Designing a minibinder against a fungal EthD domain protein

The target is an EthD domain-containing protein from Exophiala mesophila. Its binding site combines a helical stretch with neighboring loops and a strand.

Target sequence: MTANPGTIALHVLYPRDETSTFNLEYYLSTHMALAEKAWKEHGLLTYNVIEAPDPKSPYSIATFLTWEARGESGMDGVMAGFASELGKALAEDVPNFSNRTPAVVVGPVKASNSV

Starting minibinder sequence: NEVKEEERKEEEREEEARELSERFEELFEGLKGFLSEEMLEAFRKVFESFADKDNFIAILIFVNIMSALKAFLENR

Predicted structure:
């Protein structure tokens, strides 16, 4: 089972430990609103944000985004989004809600299904 | 004392900046076979924008994305 028309998943995972902090209200009301504005024109399709309830989870907040696959690489939309002026502002915004650098996983969706 | 502590923190920041710049250049070189000149130039401008502001978090996010992209393109 393959993704058609081809989508890219971007997962952004914020680490949890004894010293980590995360301002979820700011993230949802400000950061993600900016992300929608910045990335819609570059192929952003959907996102979901979860707050991991288990305090032993290595990540406290996880955001799962999907994008249209664009260009020869499939990754042109994601790359253009991060290279855009608003995309740069998003990266610069991280210290306003988190004291940790997020882990990033990105790649083509290999399967999806609606059951 | 406080002066020596500030000097040590400044040295640590300078070392981090050098390490991140080296990582960027390694990834940048590895992407030359896969990306257009225009995309490579855009990546360099993004890196320089963050480096000019000493925004190490943004640089780290960006190089992680570059690393994922390079791995993806190498395995296609």
């Amino acid at each position: 089972m393959t993704a058609n028309p081809g989508t890219i998943a971007l997962h952004v995972l914020y680490p949890r430990d004894e010293t980590s902090t995360f301002n979820l209200e700011y993230y949802l009301s400000t950061h993600m609103a900016l992300a929608e504005k910045a990335w819609k024109e570059h192929g952003l399709l959907t996102y979901n944000v979860i707050e991991a309830p288990d305090p032993k989870s290595p990540y406290s907040i996880a955001t799962f985004l999907t994008w249209e696959a664009r260009g020869e690489s499939g990754m042109d939309g994601v790359m253009a989004g991060f290279a855009s002026e608003l995309g740069k502002a998003l990266a610069e915004d991280v210290p306003n809600f988190s004291n940790r650098t997020p882990a990033v996983v990105v790649g083509p969706v290999k399967a999806s299904n609606s059951v | 004392n406080e002066v020596k502590e500030e000097e040590r923190k400044e040295e640590e920041r300078e070392e981090e900046a050098r390490e991140l710049s080296e990582r960027f250049e390694e990834l940048f070189e590895g992407l030359k076979g896969f990306l257009s000149e225009e995309m490579l130039e855009a990546f360099r401008k993004v890196f320089e924008s963050f480096a000019d502001k000493d925004n190490f978090i943004a640089i780290l996010i960006f190089v992680n994305i570059m690393s994922a992209l390079k791995a993806f393109l190498e395995n296609r």

The target's helical stretch presents Met75, Met79, Phe82, Ala83 and Ala91 alongside the charged Lys88 and Glu92, while its strand carries Val104 and Val106. The 76-residue binder meets the site mainly with its second and third helices.

Nothing here was measured in a lab: both structures and outcomes are computed predictions. Each step makes substitutions in the binder and compares the result with the reference, the best design so far.

1. Binder Phe50, in helix 2, lies against target Lys88, Ala91 and Glu92, and loop residue Asn55 grazes Glu92. Is predicted binding up, down or flat after Phe50Lys + Asn55Thr? Down sharply, so the starting design stays. The variant cannot be placed reliably on the target. Trading a broad ring for a flexible, charged chain may cost important packing, though Thr55 could share the blame.

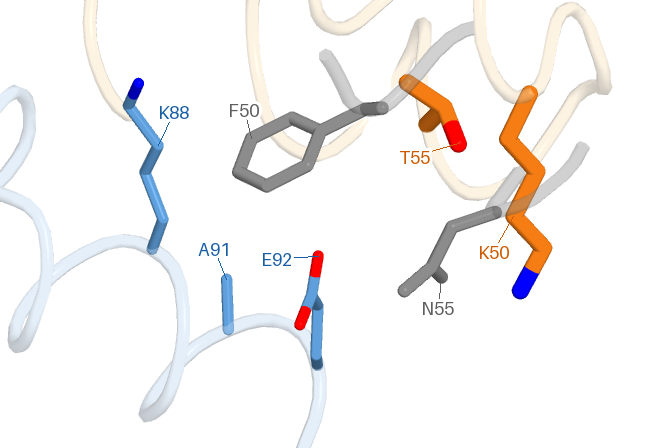
Phe50Lys + Asn55Thr laid onto the earlier pose near target Lys88, Ala91 and Glu92, with old side chains gray, new ones orange and target residues blue. Throughout, dashed lines are the polar contacts of just the one model drawn; a bond that most other predictions lack is treated as absent in the text.

2. Binder Ile65, in helix 3, touches target Phe82. Is predicted binding preserved in the Ile65Phe variant? Preserved and greatly improved, making this the new reference. Phe65 reaches target Val78, Met79, Phe82, Val104 and Val106, and binder Phe62 now meets Phe82 too. The ring probably fills a hydrophobic hollow between the target's helix and strand that isoleucine leaves partly empty.

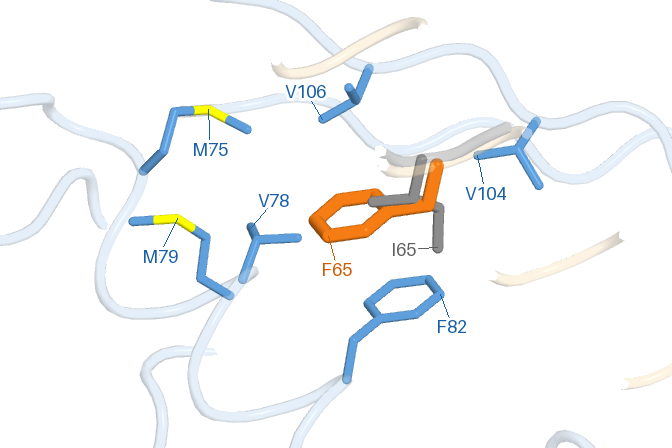
Ile65Phe among target Val78, Met79, Phe82, Val104 and Val106.

3. Binder Ala58 rests on target Ala91, and Phe65 occupies the hollow. Does Ala58Val + Phe65Met undermine what the reference does well? Yes, severely in the prediction, and the pair is dropped. No dependable bound arrangement emerges. Methionine may fill the hollow less well than a rigid ring, or valine may crowd Ala91; this step cannot separate the two.

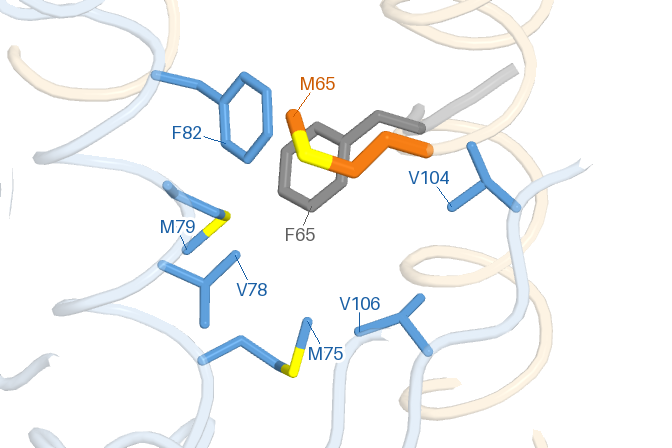
Phe65Met with target Val78, Met79, Phe82, Val104 and Val106.

4. In helix 3, binder Ile57 contacts target Val94, while Ala68 only brushes Val104 and Val106. Were the binder to carry Ile57Thr + Ala68Asn, how would it fare? Likely on par with the reference, which stays. Thr57 still touches Val94. Asn68 hydrogen-bonds to the backbone of target Val104 and Val106 and lies against Val105 and Val106. Those bonds may merely replace bonds to water, or offset a loss at position 57.

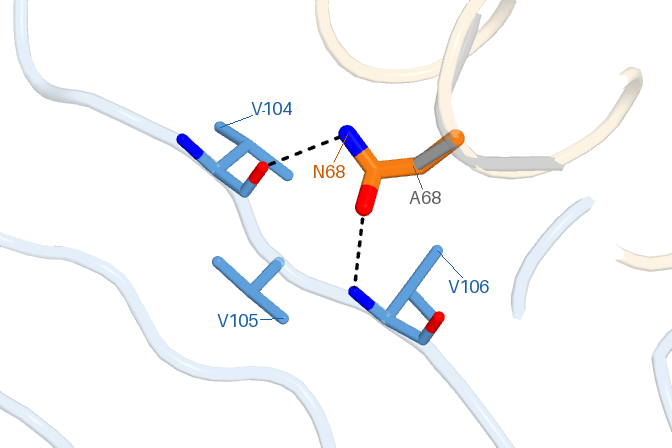
Ala68Asn beside target Val104, Val105 and Val106.

5. Binder Lys4, in helix 1, has no lasting target contact, and Asn64, in helix 3, skims target Pro102 and Val104. After Lys4Asn + Asn64Glu, is predicted binding up, down or flat? Flat, and neither is kept. Asn4 stays clear of the target. Glu64 meets target Ala103 and Val104 and hydrogen-bonds to the Val104 backbone, perhaps gaining only what it costs to strip water from a carboxylate.

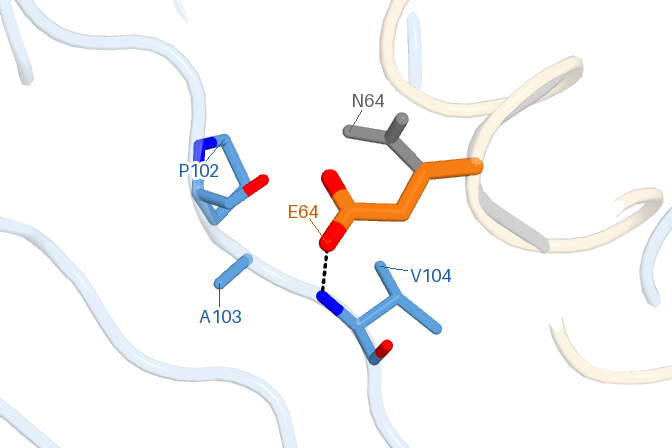
Asn64Glu near target Pro102, Ala103 and Val104.

6. Binder Asn64 sits loosely by target Pro102 and Val104, next to Phe65 in the hollow. Does the Asn64Tyr + Phe65Leu variant preserve predicted binding? No, it is greatly reduced, and the reference stands. The model gives no trustworthy placement. As in step 3, removing the ring is a plausible cause, but the bulky Tyr64 could also interfere.

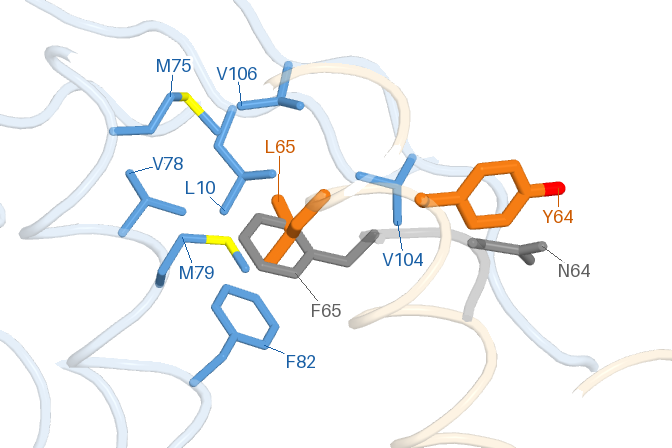
Phe65Leu and Asn64Tyr with target Met79, Phe82, Val104 and Val106.

7. Binder Val3, near the start of helix 1, makes no regular contact with the target. Does Val3Leu undermine the reference's predicted binding? No, it keeps pace, but is not adopted. Leu3 is also away from the interface, so its extra carbon presumably has no target surface to cover.

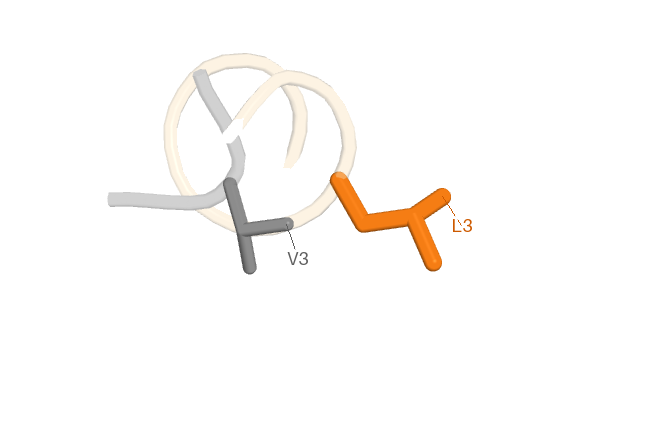
Val3Leu, with the old binder laid onto the new pose and no target residue close enough to draw.

8. Binder Phe50 covers target Lys88, Ala91 and Glu92, while Leu73, late in helix 3, just reaches Ser73 of the target. How would a binder carrying Phe50Tyr + Leu73Phe fare? Likely better than the reference, and both substitutions carry forward. Tyr50 keeps Lys88 and Glu92, Phe73 settles against target Ser73, and binder Arg76 loses its hydrogen bond to the target's Glu72 backbone. A hydroxyl may suit the charged surroundings of position 50, and a larger ring may cover the loop better. Neither can be credited alone.

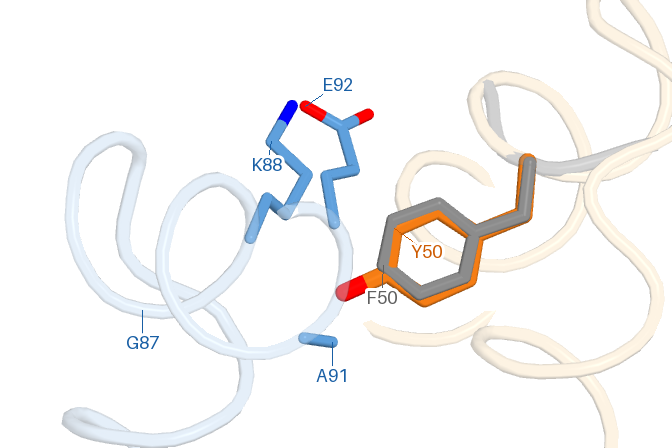
Phe50Tyr beside target Gly87, Lys88, Ala91 and Glu92.

9. Binder Met39, in helix 2, leans on target Met79, and Lys4 is off the interface. Up, down or flat: predicted binding after Lys4Asn + Met39Arg? Flat, so the step 8 design remains the reference. Asn4 finds no partner, while Arg39 touches target Met79 and Ala80. Arginine's long hydrocarbon stem can probably stand in for methionine here.

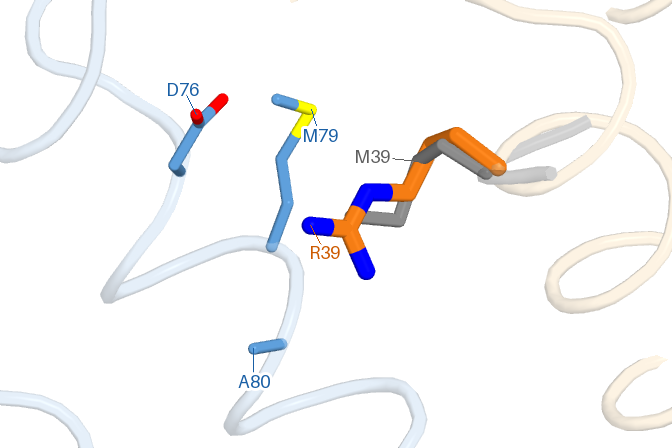
Met39Arg near target Asp76, Met79 and Ala80.

10. Binder Lys4 has no steady partner on the target. Is predicted binding preserved with Lys4Asn alone? Yes, essentially preserved, and the reference is unchanged. Asn4 has no partner either. This suggests that it hides no gain or loss from its companions in steps 5 and 9.

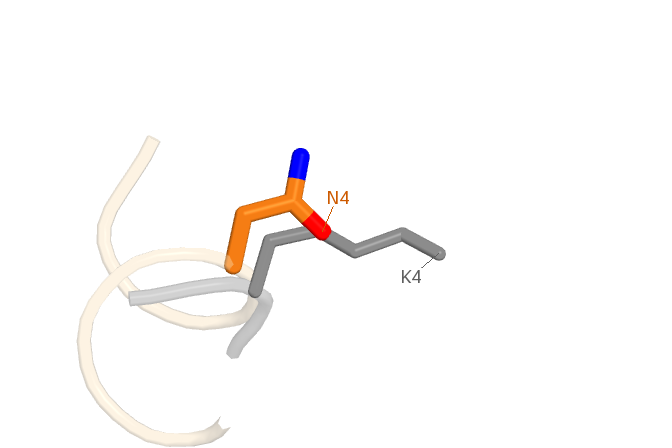
Lys4Asn, with no target residue near enough to show.

11. In helix 2, binder Phe43 presses on target Met79, and Lys53 forms a salt bridge with target Glu92. Does Phe43Ala + Lys53Met undermine the modelled interface? Yes, heavily, and the pair is discarded. Ala43 no longer reaches the target, and Met53 touches Glu92 without pairing with its charge. Binder Phe62 also loses target Phe82. The missing ring, the missing salt bridge or both could be responsible.

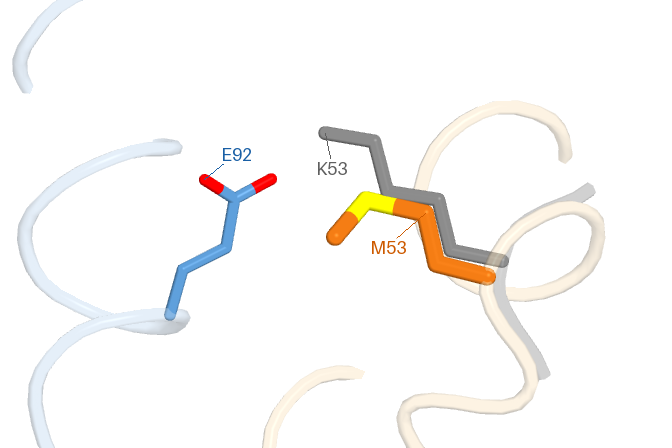
Lys53Met next to target Glu92.

12. Binder Leu69, in helix 3, spans target Met75 and Met79, whereas Val3 lies off the site. Were the binder to carry Val3Leu + Leu69Ile, how would it compare? Likely level with the reference, which is retained. Leu3 stays clear, Ile69 keeps Met79 but not Met75, and binder Phe65 slips off target Val104. A similarly sized aliphatic side chain seems sufficient at position 69.

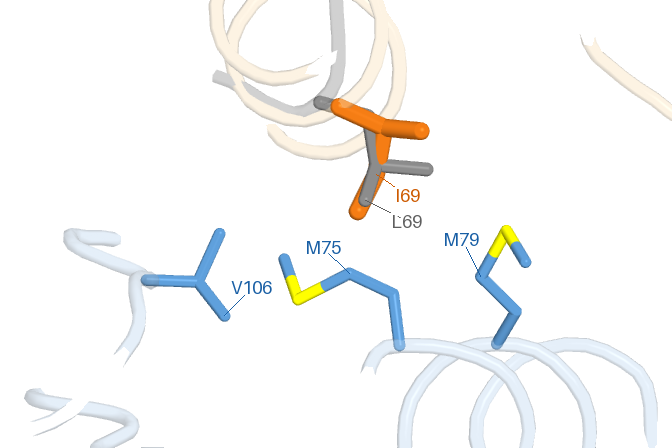
Leu69Ile with target Met75, Met79 and Val106.

13. Binder Val3 is still without a target partner. Is predicted binding up, down or flat after Val3Leu alone on the current reference? Flat, and it is not kept. Leu3 remains out of contact. Binder Phe43 picks up target Ala83, more likely through small variation between models than through the distant substitution.

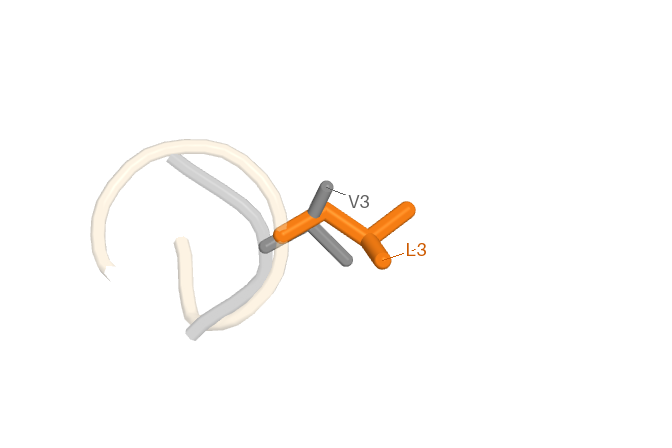
Val3Leu, with no target residue within drawing range.

14. Binder Asn64 now only grazes target Pro102. Does predicted binding hold in the Asn64Glu variant? Yes, essentially unchanged, so the reference stays. Glu64 again meets target Ala103 and Val104 and bonds to the Val104 backbone, while binder Ile61 loses target Ala91 and Phe65 loses Val104. An added hydrogen bond evidently need not improve a design.

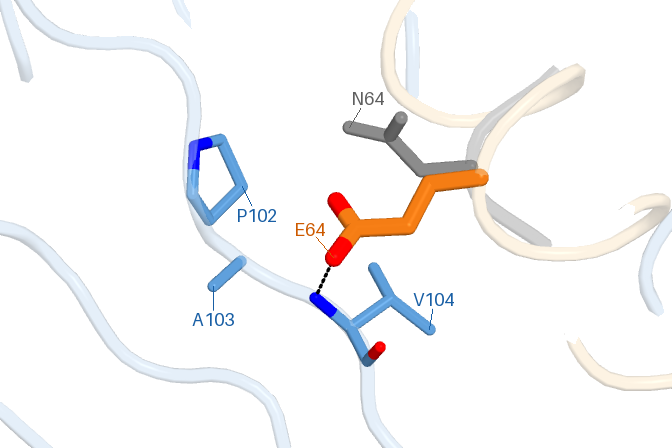
Asn64Glu alongside target Pro102, Ala103 and Val104.

15. Binder Leu69 nestles against target Met75 and Met79. Does Leu69Tyr undermine the reference's predicted binding? Yes, by a wide margin, and it is rejected. Tyr69 still touches both methionines, and the contacts lost elsewhere match those lost harmlessly in step 14, so contacts do not explain the drop. Since leucine and isoleucine are both tolerated, tyrosine may be too bulky or too polar here.

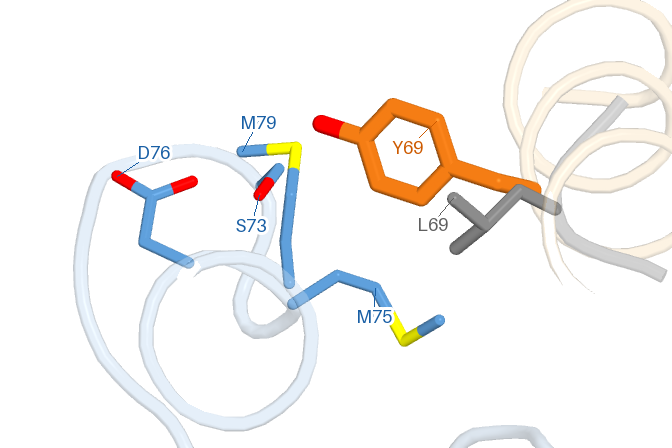
Leu69Tyr near target Ser73, Met75, Asp76 and Met79.

16. Binder Ala58 sits on target Ala91, and Ile61, also in helix 3, touches Ala91 and Pro102. How would the binder fare with Ala58Val + Ile61Trp? Likely worse than the reference, which stands. Val58 adds target Pro95, and Trp61 adds target Val12, Phe82 and Val104, but binder Phe65 loses Val104 and Val106. The extra bulk may displace Phe65 from the strand, though either substitution could contribute.

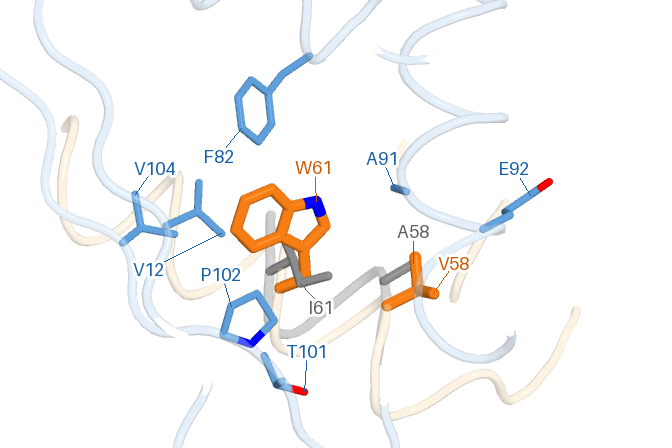
Ile61Trp and Ala58Val among target Val12, Phe82, Ala91, Pro102 and Val104.

The best design is the one from step 8, carrying Phe50Tyr + Ile65Phe + Leu73Phe. It has a confidently modelled interface and is predicted to bind far better than the starting design.

Final sequence: NEVKEEERKEEEREEEARELSERFEELFEGLKGFLSEEMLEAFRKVFESYADKDNFIAILIFVNFMSALKAFFENR

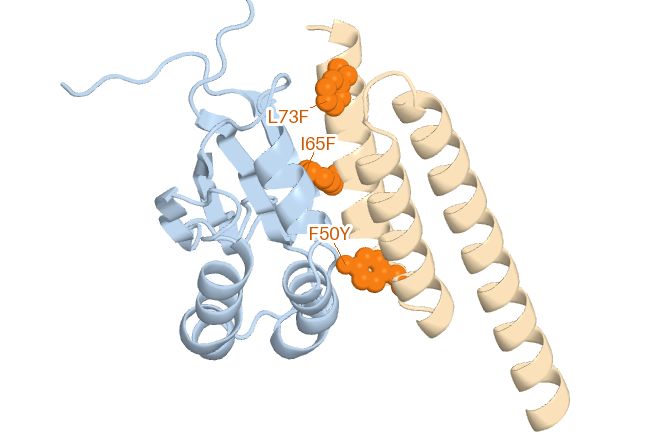
The final complex, with the target pale blue, the binder pale orange and side chains that differ from the start as orange spheres.

Above all, the predictions favor phenylalanine at binder position 65, in the hydrophobic hollow formed by target Val78, Met79, Phe82, Val104 and Val106. Nearby, they favor leucine or isoleucine at 69 against target Met79, which binder Leu35, Met39 and Phe43 also cover; arginine is tolerated at 39. Toward the target's Lys88 and Glu92, they favor an aromatic ring at 50 and a lysine at 53 for the salt bridge, with a small Ala58 and a moderate Ile61 over Ala91. The support for positions 43, 50, 53, 58 and 61 comes from paired substitutions, as does the benefit of Tyr50 with Phe73.

The predictions argue against tyrosine at 69 and, less certainly, against removing the rings at 43, 50 or 65 or enlarging 58 and 61 together. Added hydrogen bonds to the target's strand and changes at binder positions 3 and 4 bring no predicted gain.